Side-chain swaps in a minibinder against a YgjP-like metallopeptidase

The target is a YgjP-like metallopeptidase domain-containing protein from the Parcubacteria group, and the sequence here may be just one domain of it. The site is long, running from a helical face along a strand edge to a histidine-bearing region. A 70-residue minibinder covers it with two helices and an extended tail.

Target sequence: MNMKRRKRFCNSYKELAINFADNRIKYFNSFYNFKINRIAIKNTSTRWGSCSSKKNLNFNYKIIFLKPKLADYLIVHELCHLGELNHSKRFWALVKQTIPDYGIINKELRRIPVKNV

Starting binder: PSPRLLAGLRAAIRRTRRLLGEDDAEESIRLAEAAVAAAPNISPRAVIDDNDDDGPSEADAGDPDYYSFQ

Here is the predicted structure of the unmutated complex.
């Protein structure tokens, strides 16, 4: 088994993904101005992203393989959890500020499990 | 980012778009490459996390208010 080559391929895409995520977060956060503690790229089997009350954002490296509107929505979704750590009306109002058609995008994204990418 | 990594990214985006249905892969490629080029200096808070478990990261361990998007 070539463990070193497999780890190198994954780490290479994680490097591209962190550059992408950092850039898109800077762009979107210019509208929100949230405080961010940590941005992490991971390779998990079932999750696109996450946010914690410690203000840590996590993203699957596979976001770079999605079309831009889906990737940006994932970025904004986790970013807006810094304002509302739930899925209330207030949370969606935050998302709508930069992604007005989030409902359509969310439905499209739910058809794409991480495991299928 | 190296030319090899960018070429691999382009190929992976095209493959993924074909698996999920034909769409605007070229726009995805342009935006991904532009984003990487426009911000070559990664923020100090941005890290690669080698813990690939589906649960919370080590930094979030014990956090009762953890949200994830599947």
């Amino acid at each position: 088994m070539n463990m070193k080559r497999r780890k190198r391929f994954c780490n290479s895409y994680k490097e591209l993904a962190i550059n992408f995520a950092d850039n898109r977060i800077k762009y979107f956060n210019s509208f929100y101005n949230f405080k961010i503690n940590r941005i992490a790229i991971k390779n998990t089997s079932t999750r696109w992203g996450s946010c914690s009350s410690k203000k840590n954002l996590n993203f699957n490296y596979k976001i770079i393989f999605l079309k831009p509107k889906l990737a940006d929505y994932l970025i904004v979704h986790e970013l807006c959890h810094l304002g509302e750590l739930n899925h209330s009306k207030r949370f969606w109002a935050l998302v709508k500020q930069t992604i007005p058609d989030y409902g359509i995008i969310n439905k499209e994204l739910r058809r794409i499990p991480v495991k299928n990418v | 980012p190296s030319p090899r990594l960018l070429a691999g990214l382009r190929a992976a985006i095209r493959r993924t778009r074909r698996l999920l249905g034909e769409d605007d892969a070229e726009e995805s490629i342009r935006l991904a490459e532009a984003a990487v080029a426009a911000a070559p200096n990664i923020s100090p808070r941005a890290v690669i996390d080698d813990n690939d478990d589906d649960g919370p990261s080590e930094a979030d361990a014990g956090d009762p208010d953890y949200y994830s998007f599947q």

Nothing here is measured; every structure and outcome is a prediction. Each mutant is compared with the current lead, initially the starting binder. Swaps are always in the binder, and the residues they contact are the target's.

1. L5→G + I48→R. Binder L5, in the first helix, rests on target S12 and L16, while I48, in the first strand, lies against K14, E15 and I18. Predicted binding is weaker. The mutant cannot be placed reliably, but glycine may loosen the helix, and arginine may sit poorly beside target K14 and I18.

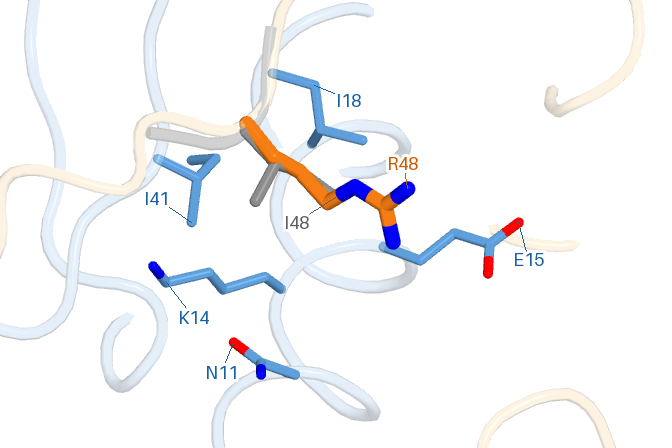
I48→R near target K14, E15 and I18, with the old side chain gray, the new one orange and target residues blue. Dashes in these pictures mark polar contacts in a single prediction; the description keeps to bonds found in a majority of the models.

2. D53→G + D63→A. Both are in the binder's long loop, where D53's backbone hydrogen-bonds to target K42 and D63 bonds to S53 and K54. The prediction is essentially unchanged, so the lead stays. G53 now bonds to the backbone of target N43, and A63 touches K54. A new backbone bond from binder P64 to target S53 may offset the losses.

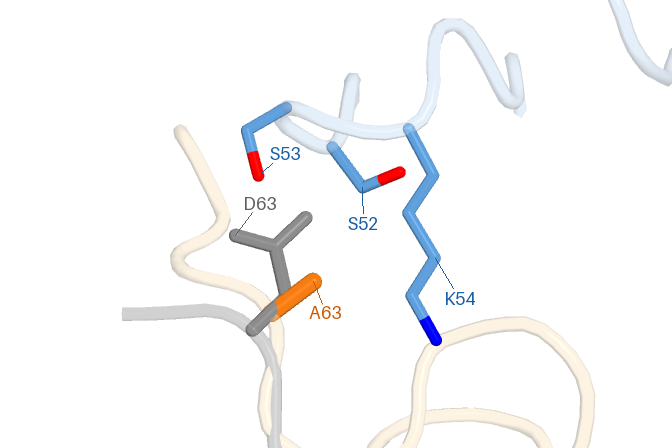
D63→A beside target S52, S53 and K54.

3. E27→M + A46→L. Binder E27, in the second helix, has no steady partner, and strand residue A46 touches target I18. The pair is expected to hurt. No dependable pose emerges, so crowding of the strand by leucine is only a guess.

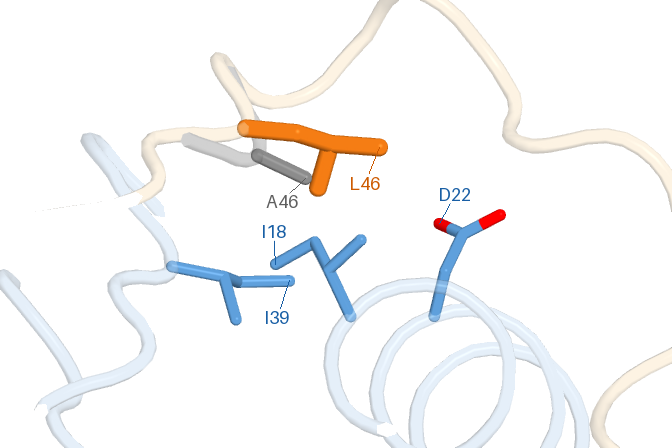
A46→L with target I18, D22 and I39.

4. A46→L + D63→P. This mutant replaces the alanine against target I18 and the aspartate bonded to S53 and K54. Predicted binding weakens, and the binder's placement is uncertain. Leucine is the suspect shared with the previous mutant, though proline could also distort the loop.

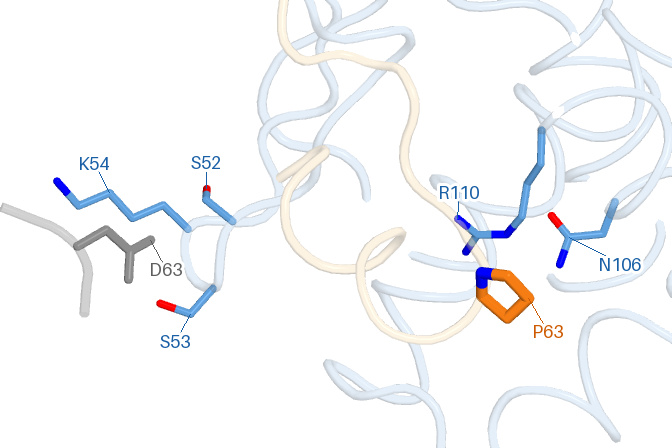
D63→P, overlaid on the lead's pose, near target S52, S53 and K54.

5. T16→R + A61→Y. Binder T16, in the first helix, contacts target F65, while loop residue A61 only grazes K54. Predicted binding holds level, and neither swap is kept. R16 retains target F65 and reaches V117, but Y61 still just brushes K54. Losses elsewhere, including binder L9's contact with F65, may cancel the gain.

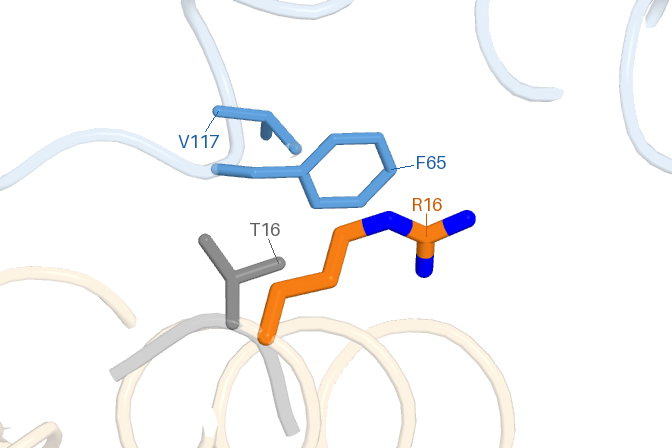
T16→R beside target F65 and V117.

6. L31→W + Y67→M. Binder L31, in the second helix, touches target P68. Y67, in the second strand, pairs with the backbone of target C51 and lies against H81, L85, N86 and H87. Little changes in predicted binding, and the lead stands. W31 spreads over target F20, R24, P68 and D72, whereas M67 holds no steady contact. A gain at one end may be masking a loss at the other.

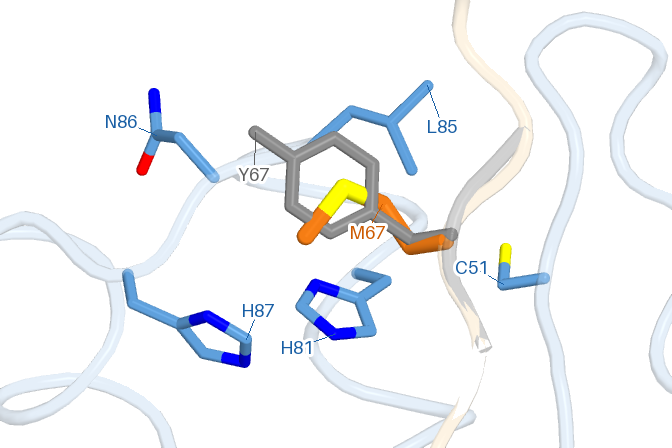
Y67→M with target C51, H81, L85, N86 and H87.

7. A46→G + D65→E. Binder A46 sits on target I18, and loop residue D65 shares a backbone bond with S53 and touches L85. These swaps are expected to hurt. There is no trustworthy pose to explain why, though glycine removes a methyl group and may leave the strand too flexible.

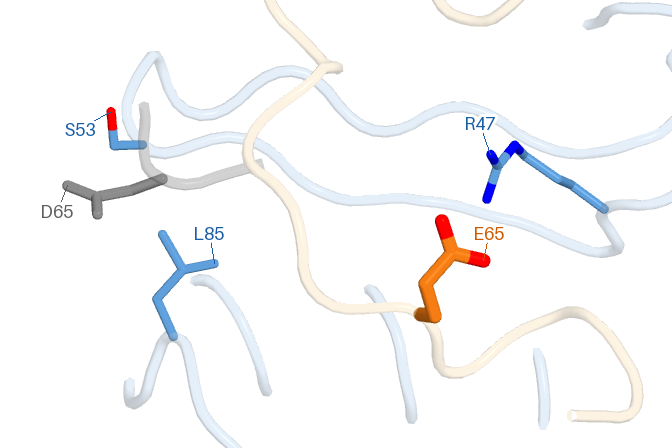
D65→E, overlaid on the lead's pose, near target R47, S53 and L85.

8. S28→W + D63→E. Binder S28, in the second helix, touches target P68, and D63 bonds to S53 and K54. Predicted binding comes out weaker, with no well-defined complex. Since an earlier mutant tolerates alanine at 63, tryptophan's bulk is a plausible cause, but the longer glutamate cannot be excluded.

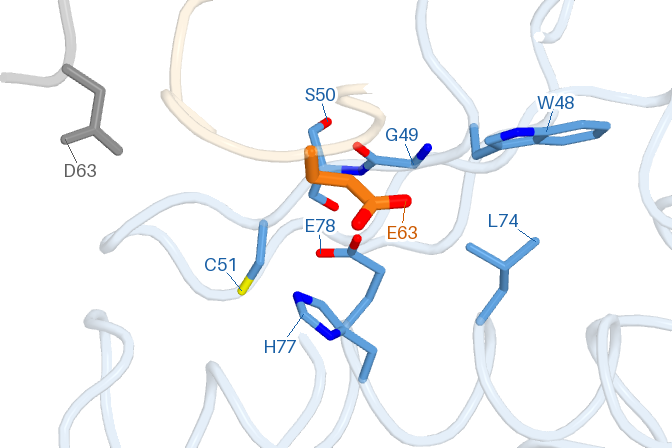
D63→E, overlaid on the lead's pose, with target W48, S50, H77 and E78.

9. A32→L + D65→Y. Binder A32, in the second helix, makes no steady contact, while D65 engages target S53 and L85. Predicted binding is stronger, and this mutant becomes the current lead. L32 reaches target F20 and I64, whereas Y65 loses the backbone bond and only skims its surroundings. Covering that hydrophobic patch with leucine is the likelier benefit, although neither swap is tested alone.

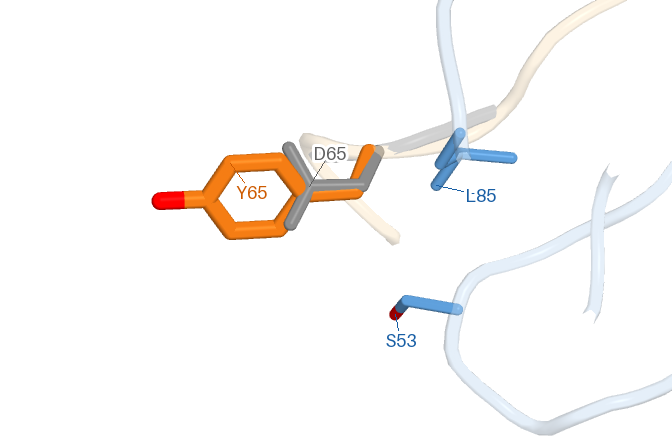
D65→Y beside target S53 and L85.

10. S28→Q + R45→N. In the current lead, S28 only grazes target K67 and P68. Binder R45, just before the first strand, touches target I36 and N37 and bonds to the backbones of I36 and I39. Predicted binding is much stronger, so both swaps join the lead. Q28 lies against target F20 and P68 and hydrogen-bonds to the backbone of I64. N45 keeps both earlier bonds and adds one to the backbone of target N37. Both amides seem the right length to satisfy exposed backbone groups. Elsewhere, binder S2 gains a bond to target E15.

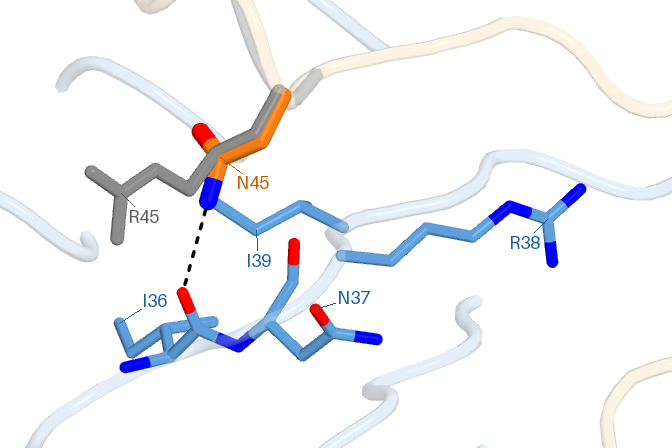
R45→N along target I36, N37, R38 and I39.

11. R4→S + N45→R. Binder R4, in the first helix, touches target S12 and E15, and N45 bonds to the backbones of I36, N37 and I39. This combination is expected to hurt badly. S4 has no steady partner, and R45 keeps the pairing with target I39 but lacks the side-chain bonds to I36 and N37. That suggests the short amide fits here better than a long cation.

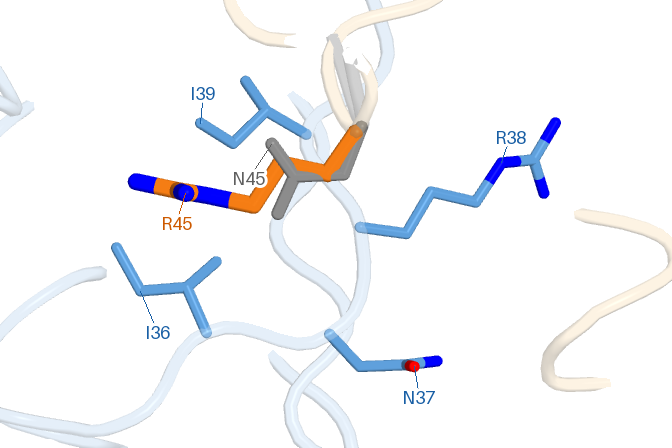
N45→R along target I36, N37, R38 and I39.

12. R4→S + A11→L. Both lie in the first helix, R4 against target S12 and E15, and A11 against Y13. Predicted binding stays about the same, and the lead is retained. S4 hydrogen-bonds to target E15, while L11 covers F9 and Y13. Unless leucine is compensating, binder R4 looks dispensable, which points to N45→R as the previous mutant's main problem.

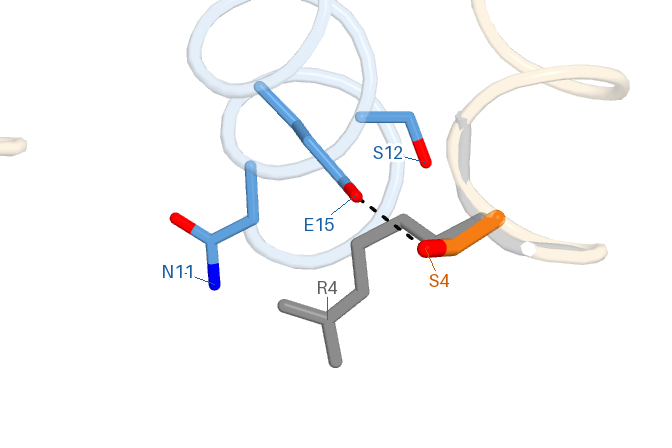
R4→S near target N11, S12 and E15.

13. N45→K + D49→Q. Binder N45 grips the target backbone at I36, N37 and I39. D49, in the first strand, forms a salt bridge with target R38, pairs with I41 and contacts K14 and K42. The result is far weaker predicted binding. Backbone pairing survives at both positions, but K45 loses the bond to target N37 and Q49 loses the salt bridge. Either could matter, as could making the binder more positive beside a basic surface.

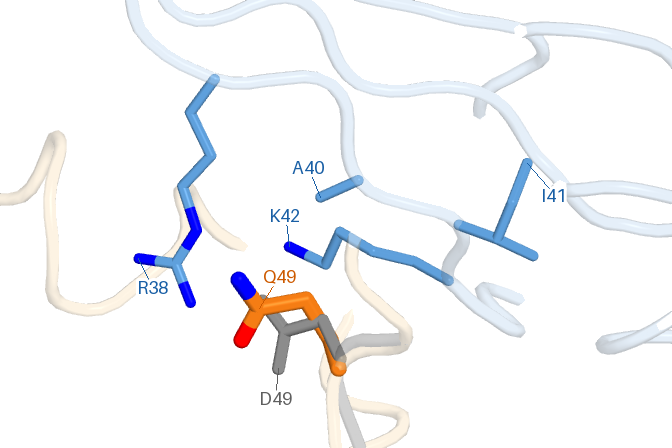
D49→Q with target R38, A40, I41 and K42.

14. S2→K + T16→F. Binder S2, near the N-terminus, hydrogen-bonds to target E15, while T16 now only brushes I64 and F65. Predicted binding weakens sharply. F16 settles against both hydrophobic residues, but K2 hardly reaches target E15 despite their opposite charges. Binder A12, R15 and L19 also lose interactions with target Y13, V117 and F65 respectively, so the swaps may unseat the first helix.

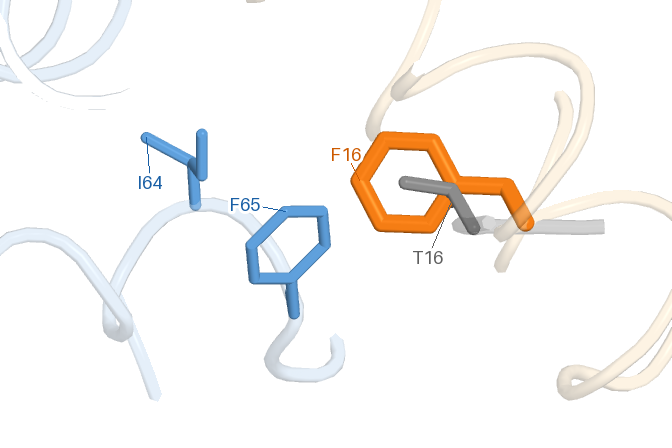
T16→F beside target I64 and F65.

15. R4→N + Y67→W. Binder R4 touches target S12 and E15, and Y67 pairs with C51 while resting on H81, N86 and H87. Binding is predicted to be much weaker. The pose shifts, leaving N4 without a steady contact and W67 against target R110. The larger ring may not fit tyrosine's site, which methionine also fails to hold, though the swap at 4 could contribute.

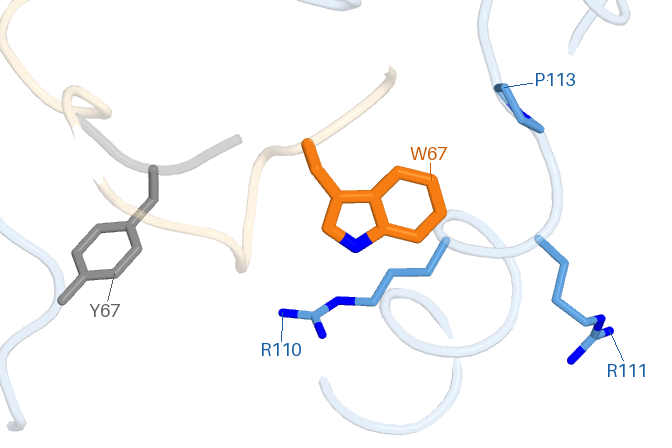
Y67→W, with the lead overlaid on the mutant's pose, near target R110, R111 and P113.

16. A35→K + A46→L. Binder A35, in the second helix, touches target N19 and F20, and A46 touches I18 and D22. The pair is expected to hurt considerably. K35 lands near target R24, where the like charges probably repel. L46 adds contacts with target I39 and I41, yet every mutant carrying it has weaker predicted binding. It may be too large, although it is never tested alone.

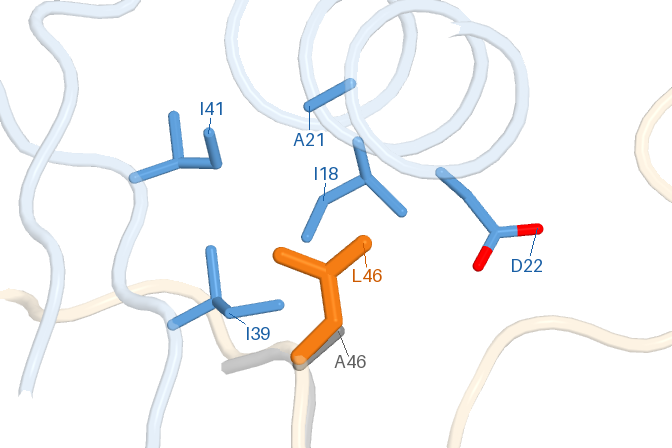
A46→L among target I18, D22, I39 and I41.

The best design overall is mutant 10, which carries S28→Q + A32→L + R45→N + D65→Y. Its predicted binding is far stronger than the starting binder's, and its interface is modelled with confidence.

Final binder: PSPRLLAGLRAAIRRTRRLLGEDDAEEQIRLLEAAVAAAPNISPNAVIDDNDDDGPSEADAGDPYYYSFQ

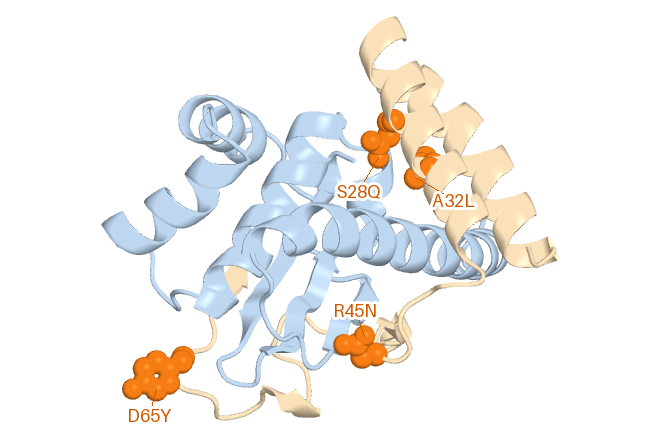
The whole final complex, with the target pale blue, the binder pale orange and side chains that differ from the start as orange spheres.

On the helical face, the predictions favor medium-sized binder side chains: leucine at 32 to cover target L16, F20 and I64, and glutamine at 28 to reach the backbone of I64. Along the strand edge, they favor asparagine at binder 45 for its bonds to the target backbone, alanine at 46, hydrophobic V47 and I48, and aspartate at 49 opposite target R38. In the tail, they favor tyrosine at binder 67 against target H81 and H87. Binder D54 and D60 supply further hydrogen bonds, and F69 nestles among target W48, Y73, L74, H77 and L109, though no mutant tests these three.

Because the swaps come in pairs, the warnings are inferences. The predictions lean against long cations at binder 45, lysine at 35 beside target R24, loss of the charge at 49, leucine or glycine at 46, and tryptophan at 28 or 67. They also favor preserving the first helix's contacts, including binder S2's bond to target E15, over simply adding bulk there.